Q: The target is an SMI1/KNR4 family protein from Micromonosporaceae.

Target sequence: MMDLPAGVLSRRALSFVRAHGQRKPSNRAQRFAEQWIKQGLDRALVQQAIDYERRWGDLYLPPSVLYNGGPKYLGPDLLVGRWSDGGYIEAGPARFSVSYDFLLGPDGAFGIGDIEFIPLYASVEGWIESLALENEVRSVANEIRKLRGPEVSSLDFSAMLPFPGIPGLSESWLMDDGQIVFVSRGISLISGHLDDVVAIVYSGIPDREASLGLWSS

Starting binder sequence: MKRYIILLRNRKTGDDNWFFLPVGDPEHSYRFEGNTLIVYDLKRGRLQRHPFSFNEYELIRLERKDD

Folding the sequences together gives this model.
């Protein structure tokens, strides 16, 4: 039976993790803590990595539709003290190290790191919630459209509301009558090109009241 | 920092694969081999080879971005 932190995920995300997740704790951060401290890493940063591993370590989830699939699994293989605003810990290993790293920032934001850190969601739970929401809306949407760059400008955001419970930063989950719209800006912020903004429109979703589980979680 | 920006799009799914490779780093690099783009990645002391066949992937962008 998979152990999960109590009370931190929505019912949707908890169901998603139990149905599609796999977890085999390795205690890697705990085993390497003395080595990291000996290498000069801050004790508070090492403790943060241990705490993160305890909560979410070695959790394998289905790949994200973006970010080269997202991390292979959650958990720190490496601590990263790259930027002057504090230490960063690895959120999970990238499927390709030749891209960007997946990191937790000093304030707990989940994001990607290259030349700089780009926060995607306010927390790792936000990342998990995004995977769960995408999984659910993919299963109920009548049509899925991917829009890129200037095509994203064709969307009318004036009537859309933030989807509750997913604290996106560069990433926005929006809802409208019968639609979920996901706007992703993280790659655009790394590449420096506005044309790299992506949106995914999930439409033909059953009436909001009939789909209350999607909107109320 | 000088980087290659590479975008490979899966022809079947439309999913995008992004790579940001430092210029002049043979351990994190790319090359063409026939009808395939190969991305090299040093991981845990081993150089790994990730082939992207143009039968399966469309090369959307290969750009050198200087400072």
């Amino acid at each position: 039976m998979m152990d999960l932190p109590a009370g931190v995920l929505s019912r949707r995300a908890l169901s998603f993790v139990r149905a599609h997740g796999q977890r085999k704790p390795s205690n890697r951060a705990q085993r390497f803590a003395e080595q990291w401290i000996k290498q000069g890493l801050d004790r508070a940063l090492v403790q943060q990595a241990i705490d993160y591993e305890r909560r979410w370590g070695d959790l394998y989830l289905p790949p994200s539709v973006l970010y080269n699939g997202g991390p292979k699994y959650l958990g720190p293989d490496l601590l990263v003290g790259r930027w002057s605003d504090g230490g960063y810990i690895e959120a999970g290993p990238a499927r390709f190290s030749v891209s960007y790293d997946f990191l937790l920032g000093p304030d707990g934001a989940f994001g990607i790191g290259d030349i700089e850190f780009i926060p995607l969601y306010a927390s790792v739970e936000g990342w998990i919630e995004s995977l769960a929401l995408e999984n659910e809306v993919r299963s109920v949407a009548n049509e899925i459209r991917k829009l890129r760059g200037p095509e994203v400008s064709s969307l009318d955001f004036s009537a859309m509301l933030p989807f509750p419970g997913i604290p996106g930063l560069s990433e926005s989950w929006l809802m409208d009558d019968g639609q979920i719209v996901f706007v992703s800006r993280g790659i655009s912020l790394i590449s420096g090109h506005l044309d790299d903004v992506v949106a995914i429109v999930y439409s033909g979703i059953p009436d909001r009241e009939a789909s209350l589980g999607l909107w109320s979680s | 920092m000088k980087r290659y920006i590479i975008l490979l799009r899966n022809r079947k799914t439309g999913d995008d694969n992004w790579f940001f490779l430092p210029v002049g780093d043979p351990e994190h690099s790319y090359r063409f081999e026939g009808n395939t783009l190969i991305v090299y990645d040093l991981k845990r002391g081993r150089l790994q080879r990730h082939p992207f066949s143009f039968n399966e992937y469309e090369l959307i962008r290969l750009e050198r971005k200087d400072d």

A: All structures and outcomes here are model predictions, untested by experiment.

Q: Tell me plainly whether Met1Leu, Asp15Gln, Leu42Glu and Arg61Pro together help or harm the binder.

A: They harm predicted binding greatly, so the starting sequence remains the working design. No reliable complex emerges. Asp15 and Arg61 had formed salt bridges with the target's Lys146 and Asp196, which neutral replacements cannot do. Proline may also disturb the strand, but no change is isolated.

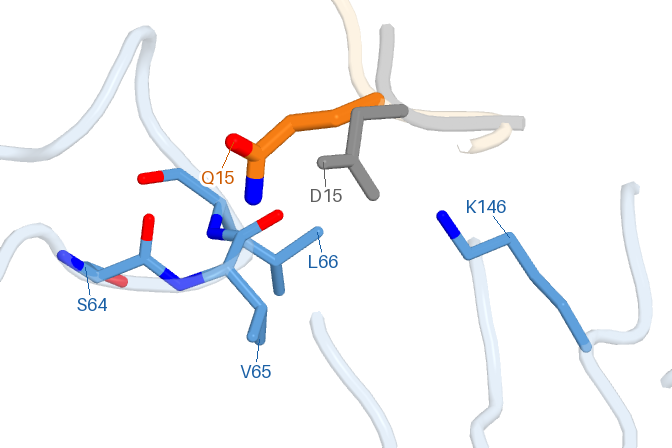
Asp15Gln overlaid on the earlier pose near target Val65 and Lys146, with the old side chain gray, the new orange and target residues blue. Each close-up shows one of several predicted models, with close polar atoms joined by dashes; only those that persist from model to model count as bonds in the text.

Q: With Arg3Tyr, Leu21Glu, Arg44Glu and Phe52Met, does the binder hold on as well as before?

A: No, its predicted hold is far weaker, and the changes are dropped. The model cannot place it confidently. Both arginines had paired with target aspartates, Asp114 and Asp77, while Leu21 and Phe52 lay against the target's Val98 and Phe96. Losing those charge pairs or putting glutamate beside a hydrophobic patch could be responsible.

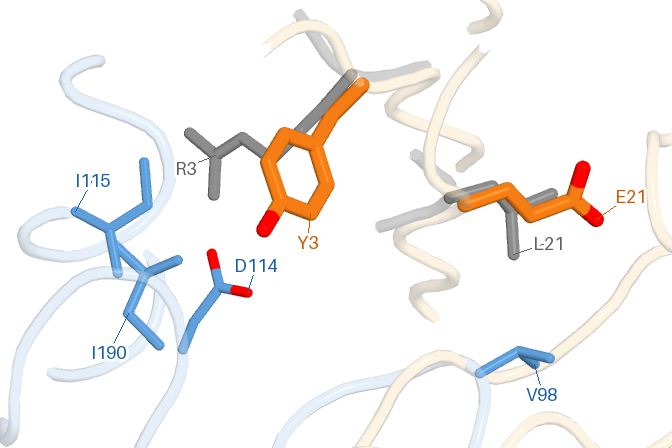
Arg3Tyr and Leu21Glu overlaid on the earlier pose near target Val98, Asp114 and Ile115.

Q: Does Asp41Phe weaken or strengthen the grip?

A: It strengthens the predicted grip and enters the working design. Asp41, in the fourth strand, hydrogen-bonded to the target's Ser97. Phenylalanine gives that up but covers the loop from Ser97 through Val98 to Ser99, and the binder's Lys43 and His50 gain hydrogen bonds. A ring probably suits Val98 better than a charge does.

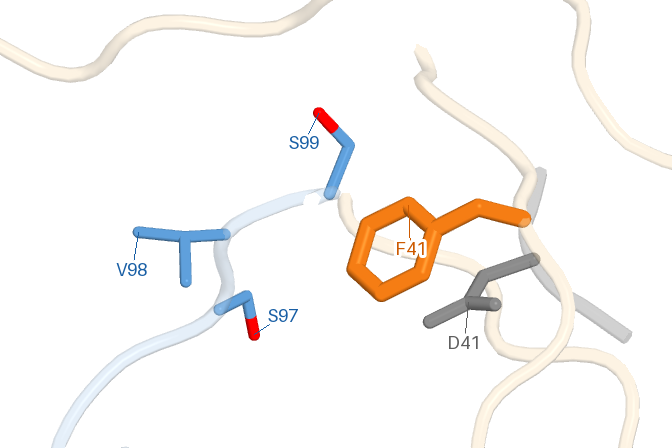
Asp41Phe beside target Ser97, Val98 and Ser99, with the old binder overlaid on the new pose.

Q: What's the likely effect of Gly14Asp with Trp18Pro?

A: Likely a gain in binding, and both are kept. Gly14, in the second strand, offered only a backbone hydrogen bond to the target's Arg148. Aspartate retains it and adds salt bridges to Lys146 and Arg148. Trp18 rested on the target's Ile187 and Asp196, whereas the smaller proline sits against Ile187 and Tyr100. Either change, or both, could supply the gain.

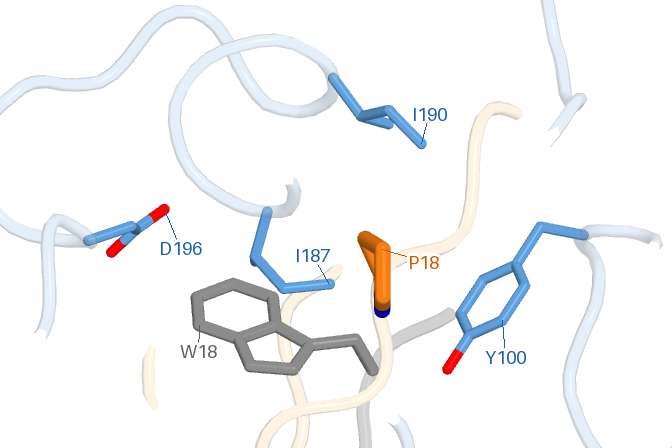
Trp18Pro among target Tyr100, Ile187 and Asp196.

Q: Do Asp14Trp, Asp15Val, Lys43Asn and Arg44His help or harm?

A: They harm modelled binding severely and are discarded. Trp14 lies against the target's Lys146 and Arg148 without pairing with their charges, and Val15 loses hydrogen bonds to the target backbone. Positions 43 and 44 give up salt bridges to the target's Asp101 and Glu90. The new packing apparently cannot replace these polar links.

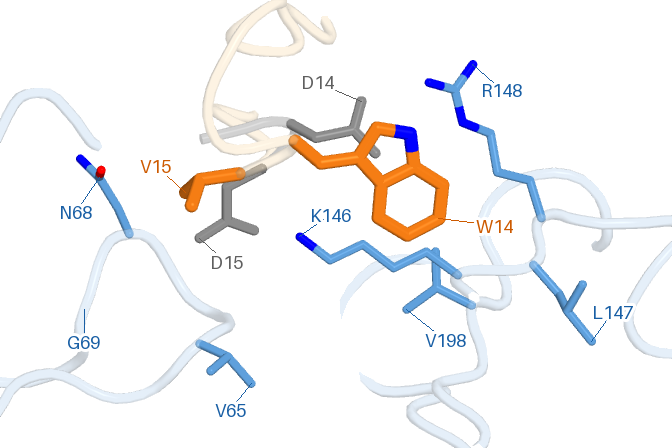
Asp14Trp and Asp15Val near target Asn68, Lys146 and Arg148.

Q: Does the variant with Arg3Val, Asn17Tyr and Glu27Gly hold on as well as before?

A: Yes, and it is predicted to hold better, so it becomes the working design. Arg3 was by now only grazing the target's Ile115, and valine makes a closer hydrophobic contact. Position 17 trades contacts with the target's Ser97 and Val98 for a ring against Asn68. Loop position 27 has no lasting target contact either way. The credit cannot be divided.

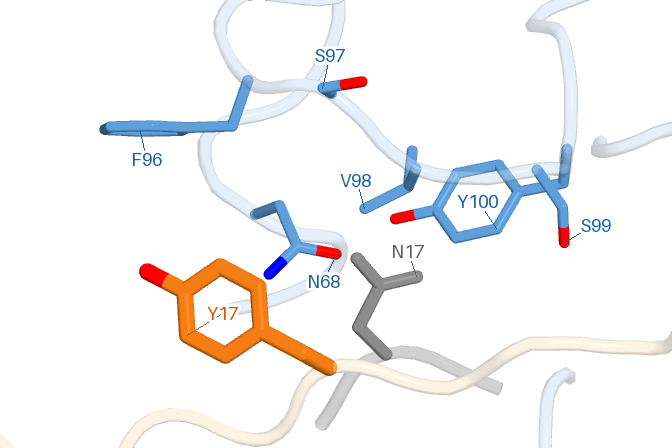
Asn17Tyr near target Asn68, Ser97 and Val98.

Q: Would Val3Tyr, Arg31Lys, Phe41Gln and Arg46Glu weaken or strengthen the grip?

A: They weaken the computed grip sharply, so none stays. Position 3 still touches the target's Ile115, while 31 and 46 make no persistent contact. Gln41 replaces the ring's broad packing with a hydrogen bond to the target's Val98 backbone, and neighboring Lys43 loses its bonds to that loop. Position 41 is therefore the main suspect.

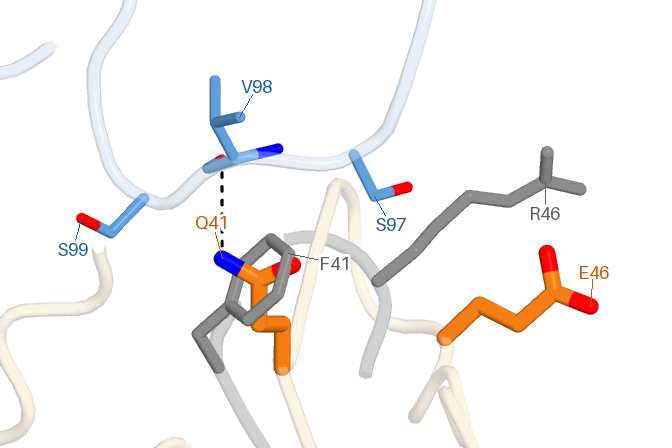
Phe41Gln and Arg46Glu, shown with target Ser97, Val98 and Ser99.

Q: What's the likely effect of Val3Tyr alone?

A: Likely no real change, so valine stays. Both side chains lean on the target's Ile115, and the extra bulk seems to add little. This suggests the previous variant's loss came from its other changes.

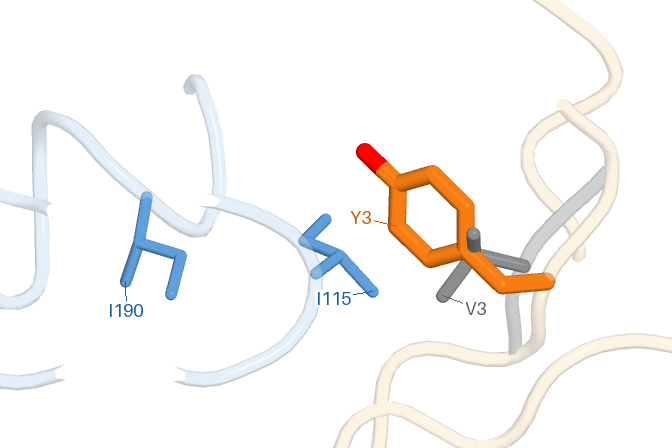
Val3Tyr beside target Ile115 and Ile190.

Q: Tell me whether Leu7Ile, Asp14His, Asp16Glu and Arg61Trp help or harm.

A: They harm predicted binding greatly and are set aside, with no dependable pose to inspect. Histidine removes the charge that paired with the target's Lys146 and Arg148, and tryptophan removes the one facing Asp196. Glu16 stays acidic, though its extra length might fit the target's Arg148 less well. Leu7 had hardly any contact to lose.

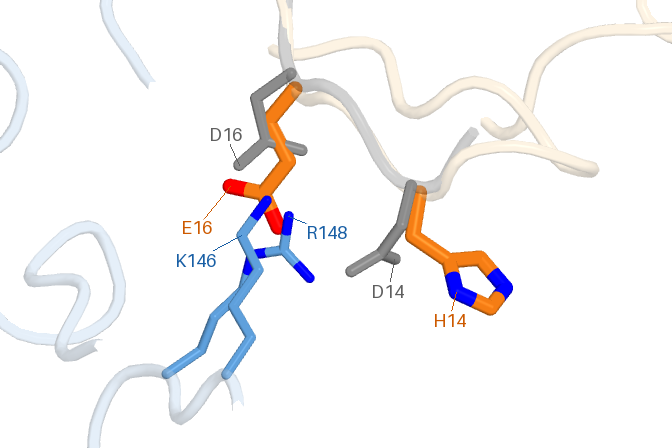
Asp14His and Asp16Glu overlaid on the earlier pose near target Lys146 and Arg148.

Q: Does the Phe20Tyr variant hold on as well as before?

A: No, its predicted hold is far weaker, so phenylalanine stays. Phe20, in the second strand, nestles against the target's Asp114, Ile190 and Ser191. Tyrosine keeps these contacts, reaches Ile115 and hydrogen-bonds to the Ile190 backbone, so the contacts don't explain the loss. Perhaps the hydroxyl crowds the site or is costly to bury.

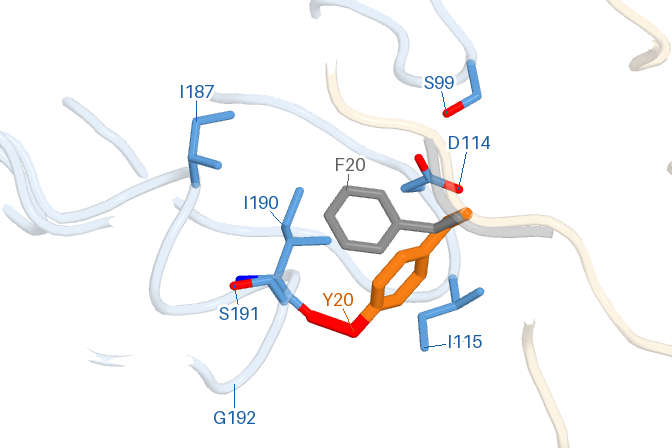
Phe20Tyr among target Asp114, Ile115, Ile190 and Ser191.

Q: Does Lys65Arg weaken or strengthen the grip?

A: Neither, the modelled grip is essentially unchanged, and lysine stays. Lys65, in the sixth strand, only brushes the target's Ser191 and Gly192. Arginine hydrogen-bonds to the backbone of Ile190 and Ser191, but such bonds may merely replace ones to water.

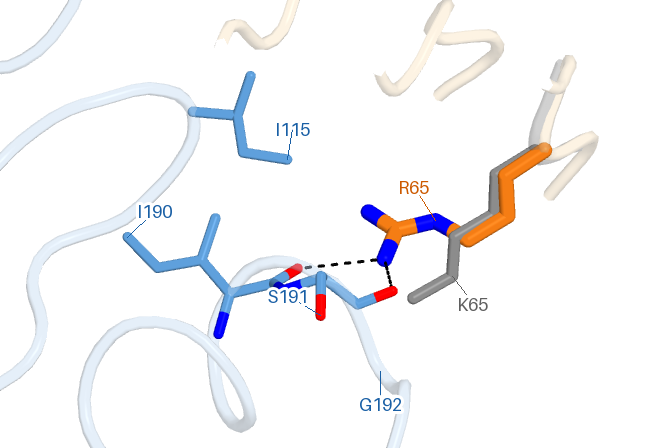
Lys65Arg near target Ile190, Ser191 and Gly192.

Q: What's the likely effect of Asp14Gly, Pro18Tyr, Phe41Met and Asn55Asp?

A: Likely a loss in binding, so the working design stands. Gly14 forfeits the salt bridges to the target's Lys146 and Arg148. Tyr18 gains a hydrogen bond to the target's Asp196 but leaves Tyr100, and Met41 no longer covers Ser97. Loop position 55 makes no steady contact. Any of the lost interactions could contribute.

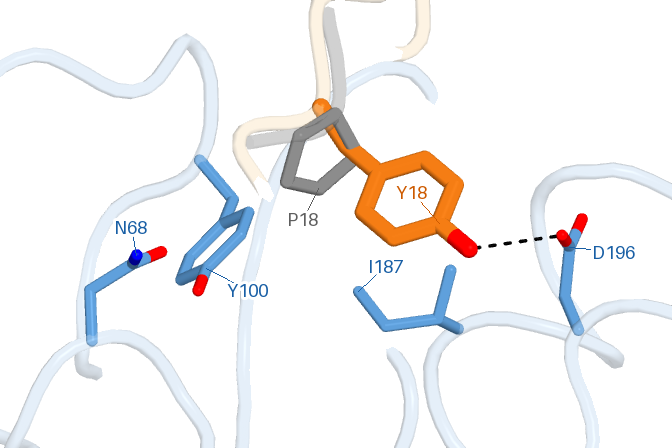
Pro18Tyr among target Tyr100, Ile187 and Asp196.

Q: Do Asp14Leu, Phe20Asp and Pro22Leu help or harm?

A: They harm predicted binding badly and are not kept. No credible complex is found. Leucine cannot pair with the target's Lys146 and Arg148, and Asp20 would put a negative charge near the target's Asp114 and hydrophobic Ile190. Both are plausible causes, whereas Pro22 only skimmed the target's Ile115.

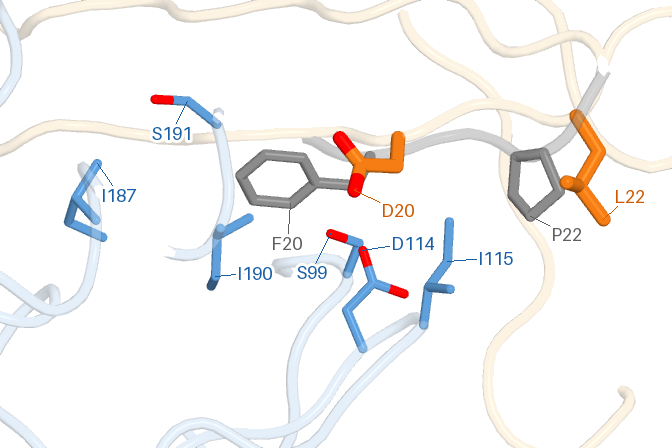
Phe20Asp and Pro22Leu overlaid on the earlier pose near target Asp114, Ile115 and Ile190.

Q: With Phe20Trp and Phe41Tyr, does the binder hold on as well as before?

A: No, it is expected to hold far less well, so both phenylalanines stay. Trp20 reaches the target's Tyr100 and Ile115 but loses Ser191 and the backbone hydrogen bond to Ser99. Tyr41 slips off the target's Ser97. Given the earlier tyrosine result, position 20 may lack room for a larger ring, though the changes aren't separated here.

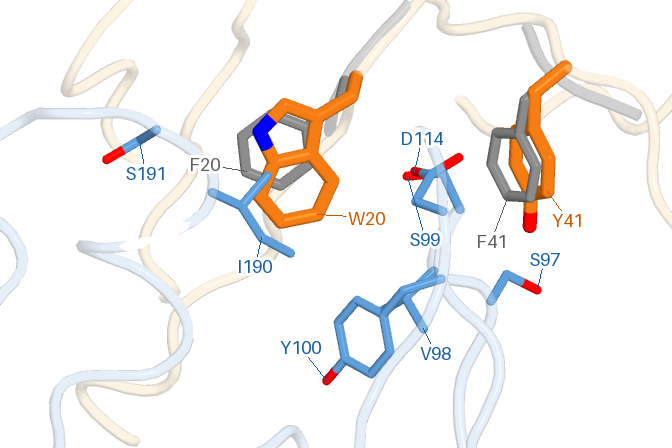
Phe20Trp and Phe41Tyr near target Ser97, Ser99, Ile190 and Ser191.

Q: Would Ile5Val, Leu7Ile, His50Asn and Asp67Asn weaken or strengthen the grip?

A: They strengthen the predicted grip and are carried forward. His50 touched and hydrogen-bonded to the target's Ser97, and asparagine bonds to both its side chain and backbone. Val5 keeps the contact with the target's Ser191, and Ile7 remains marginal. Asn67 removes a negative side chain and now grazes the target's Glu116, possibly easing repulsion. No change is shown to be decisive.

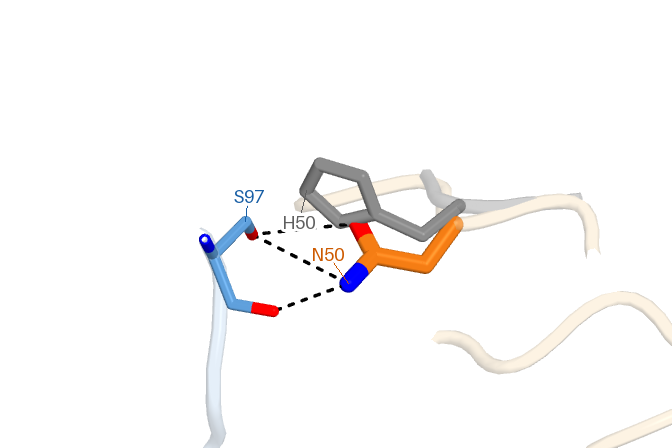
His50Asn beside target Ser97.

Q: Which design comes out best overall?

A: That last variant, which is predicted to bind far better than the start, with a confidently modelled interface. It carries Arg3Val, Ile5Val, Leu7Ile, Gly14Asp, Asn17Tyr, Trp18Pro, Glu27Gly, Asp41Phe, His50Asn and Asp67Asn.

Final sequence: MKVYVIILRNRKTDDDYPFFLPVGDPGHSYRFEGNTLIVYFLKRGRLQRNPFSFNEYELIRLERKDN

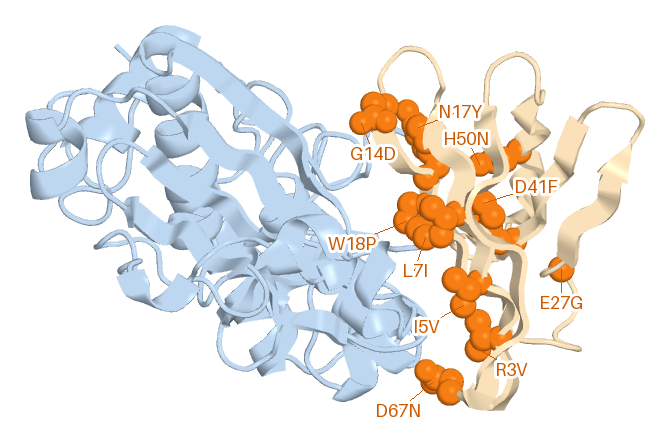
The whole final complex, with the target pale blue, the binder pale orange and side chains that differ from the start as orange spheres.

Q: What does this target want from a binder?

A: The predictions favor a hydrophobic center with matched charges around it. The clearest preferences are phenylalanine at binder position 20, against the target's Ile190 and Ser191, and at 41, across its Ser97 to Ser99 loop. In the best design, Pro18 also meets the target's Tyr100 and Ile187, Tyr17 meets Asn68 and Phe96, and Asn50 hydrogen-bonds to Ser97.

Around these, the models favor binder aspartates at 14 and 16 facing the target's Lys146 and Arg148. Basic side chains at 43, 44 and 61 face its Asp101, Glu90 and Asp195/Asp196, respectively. This evidence comes from combined changes, so it is less certain. Position 3 accepts valine or tyrosine, and 65 lysine or arginine.

The predictions argue against enlarging Phe20 or making it polar, replacing Phe41, and trading salt bridges for bulk. Extra hydrogen bonds alone do not ensure better predicted binding.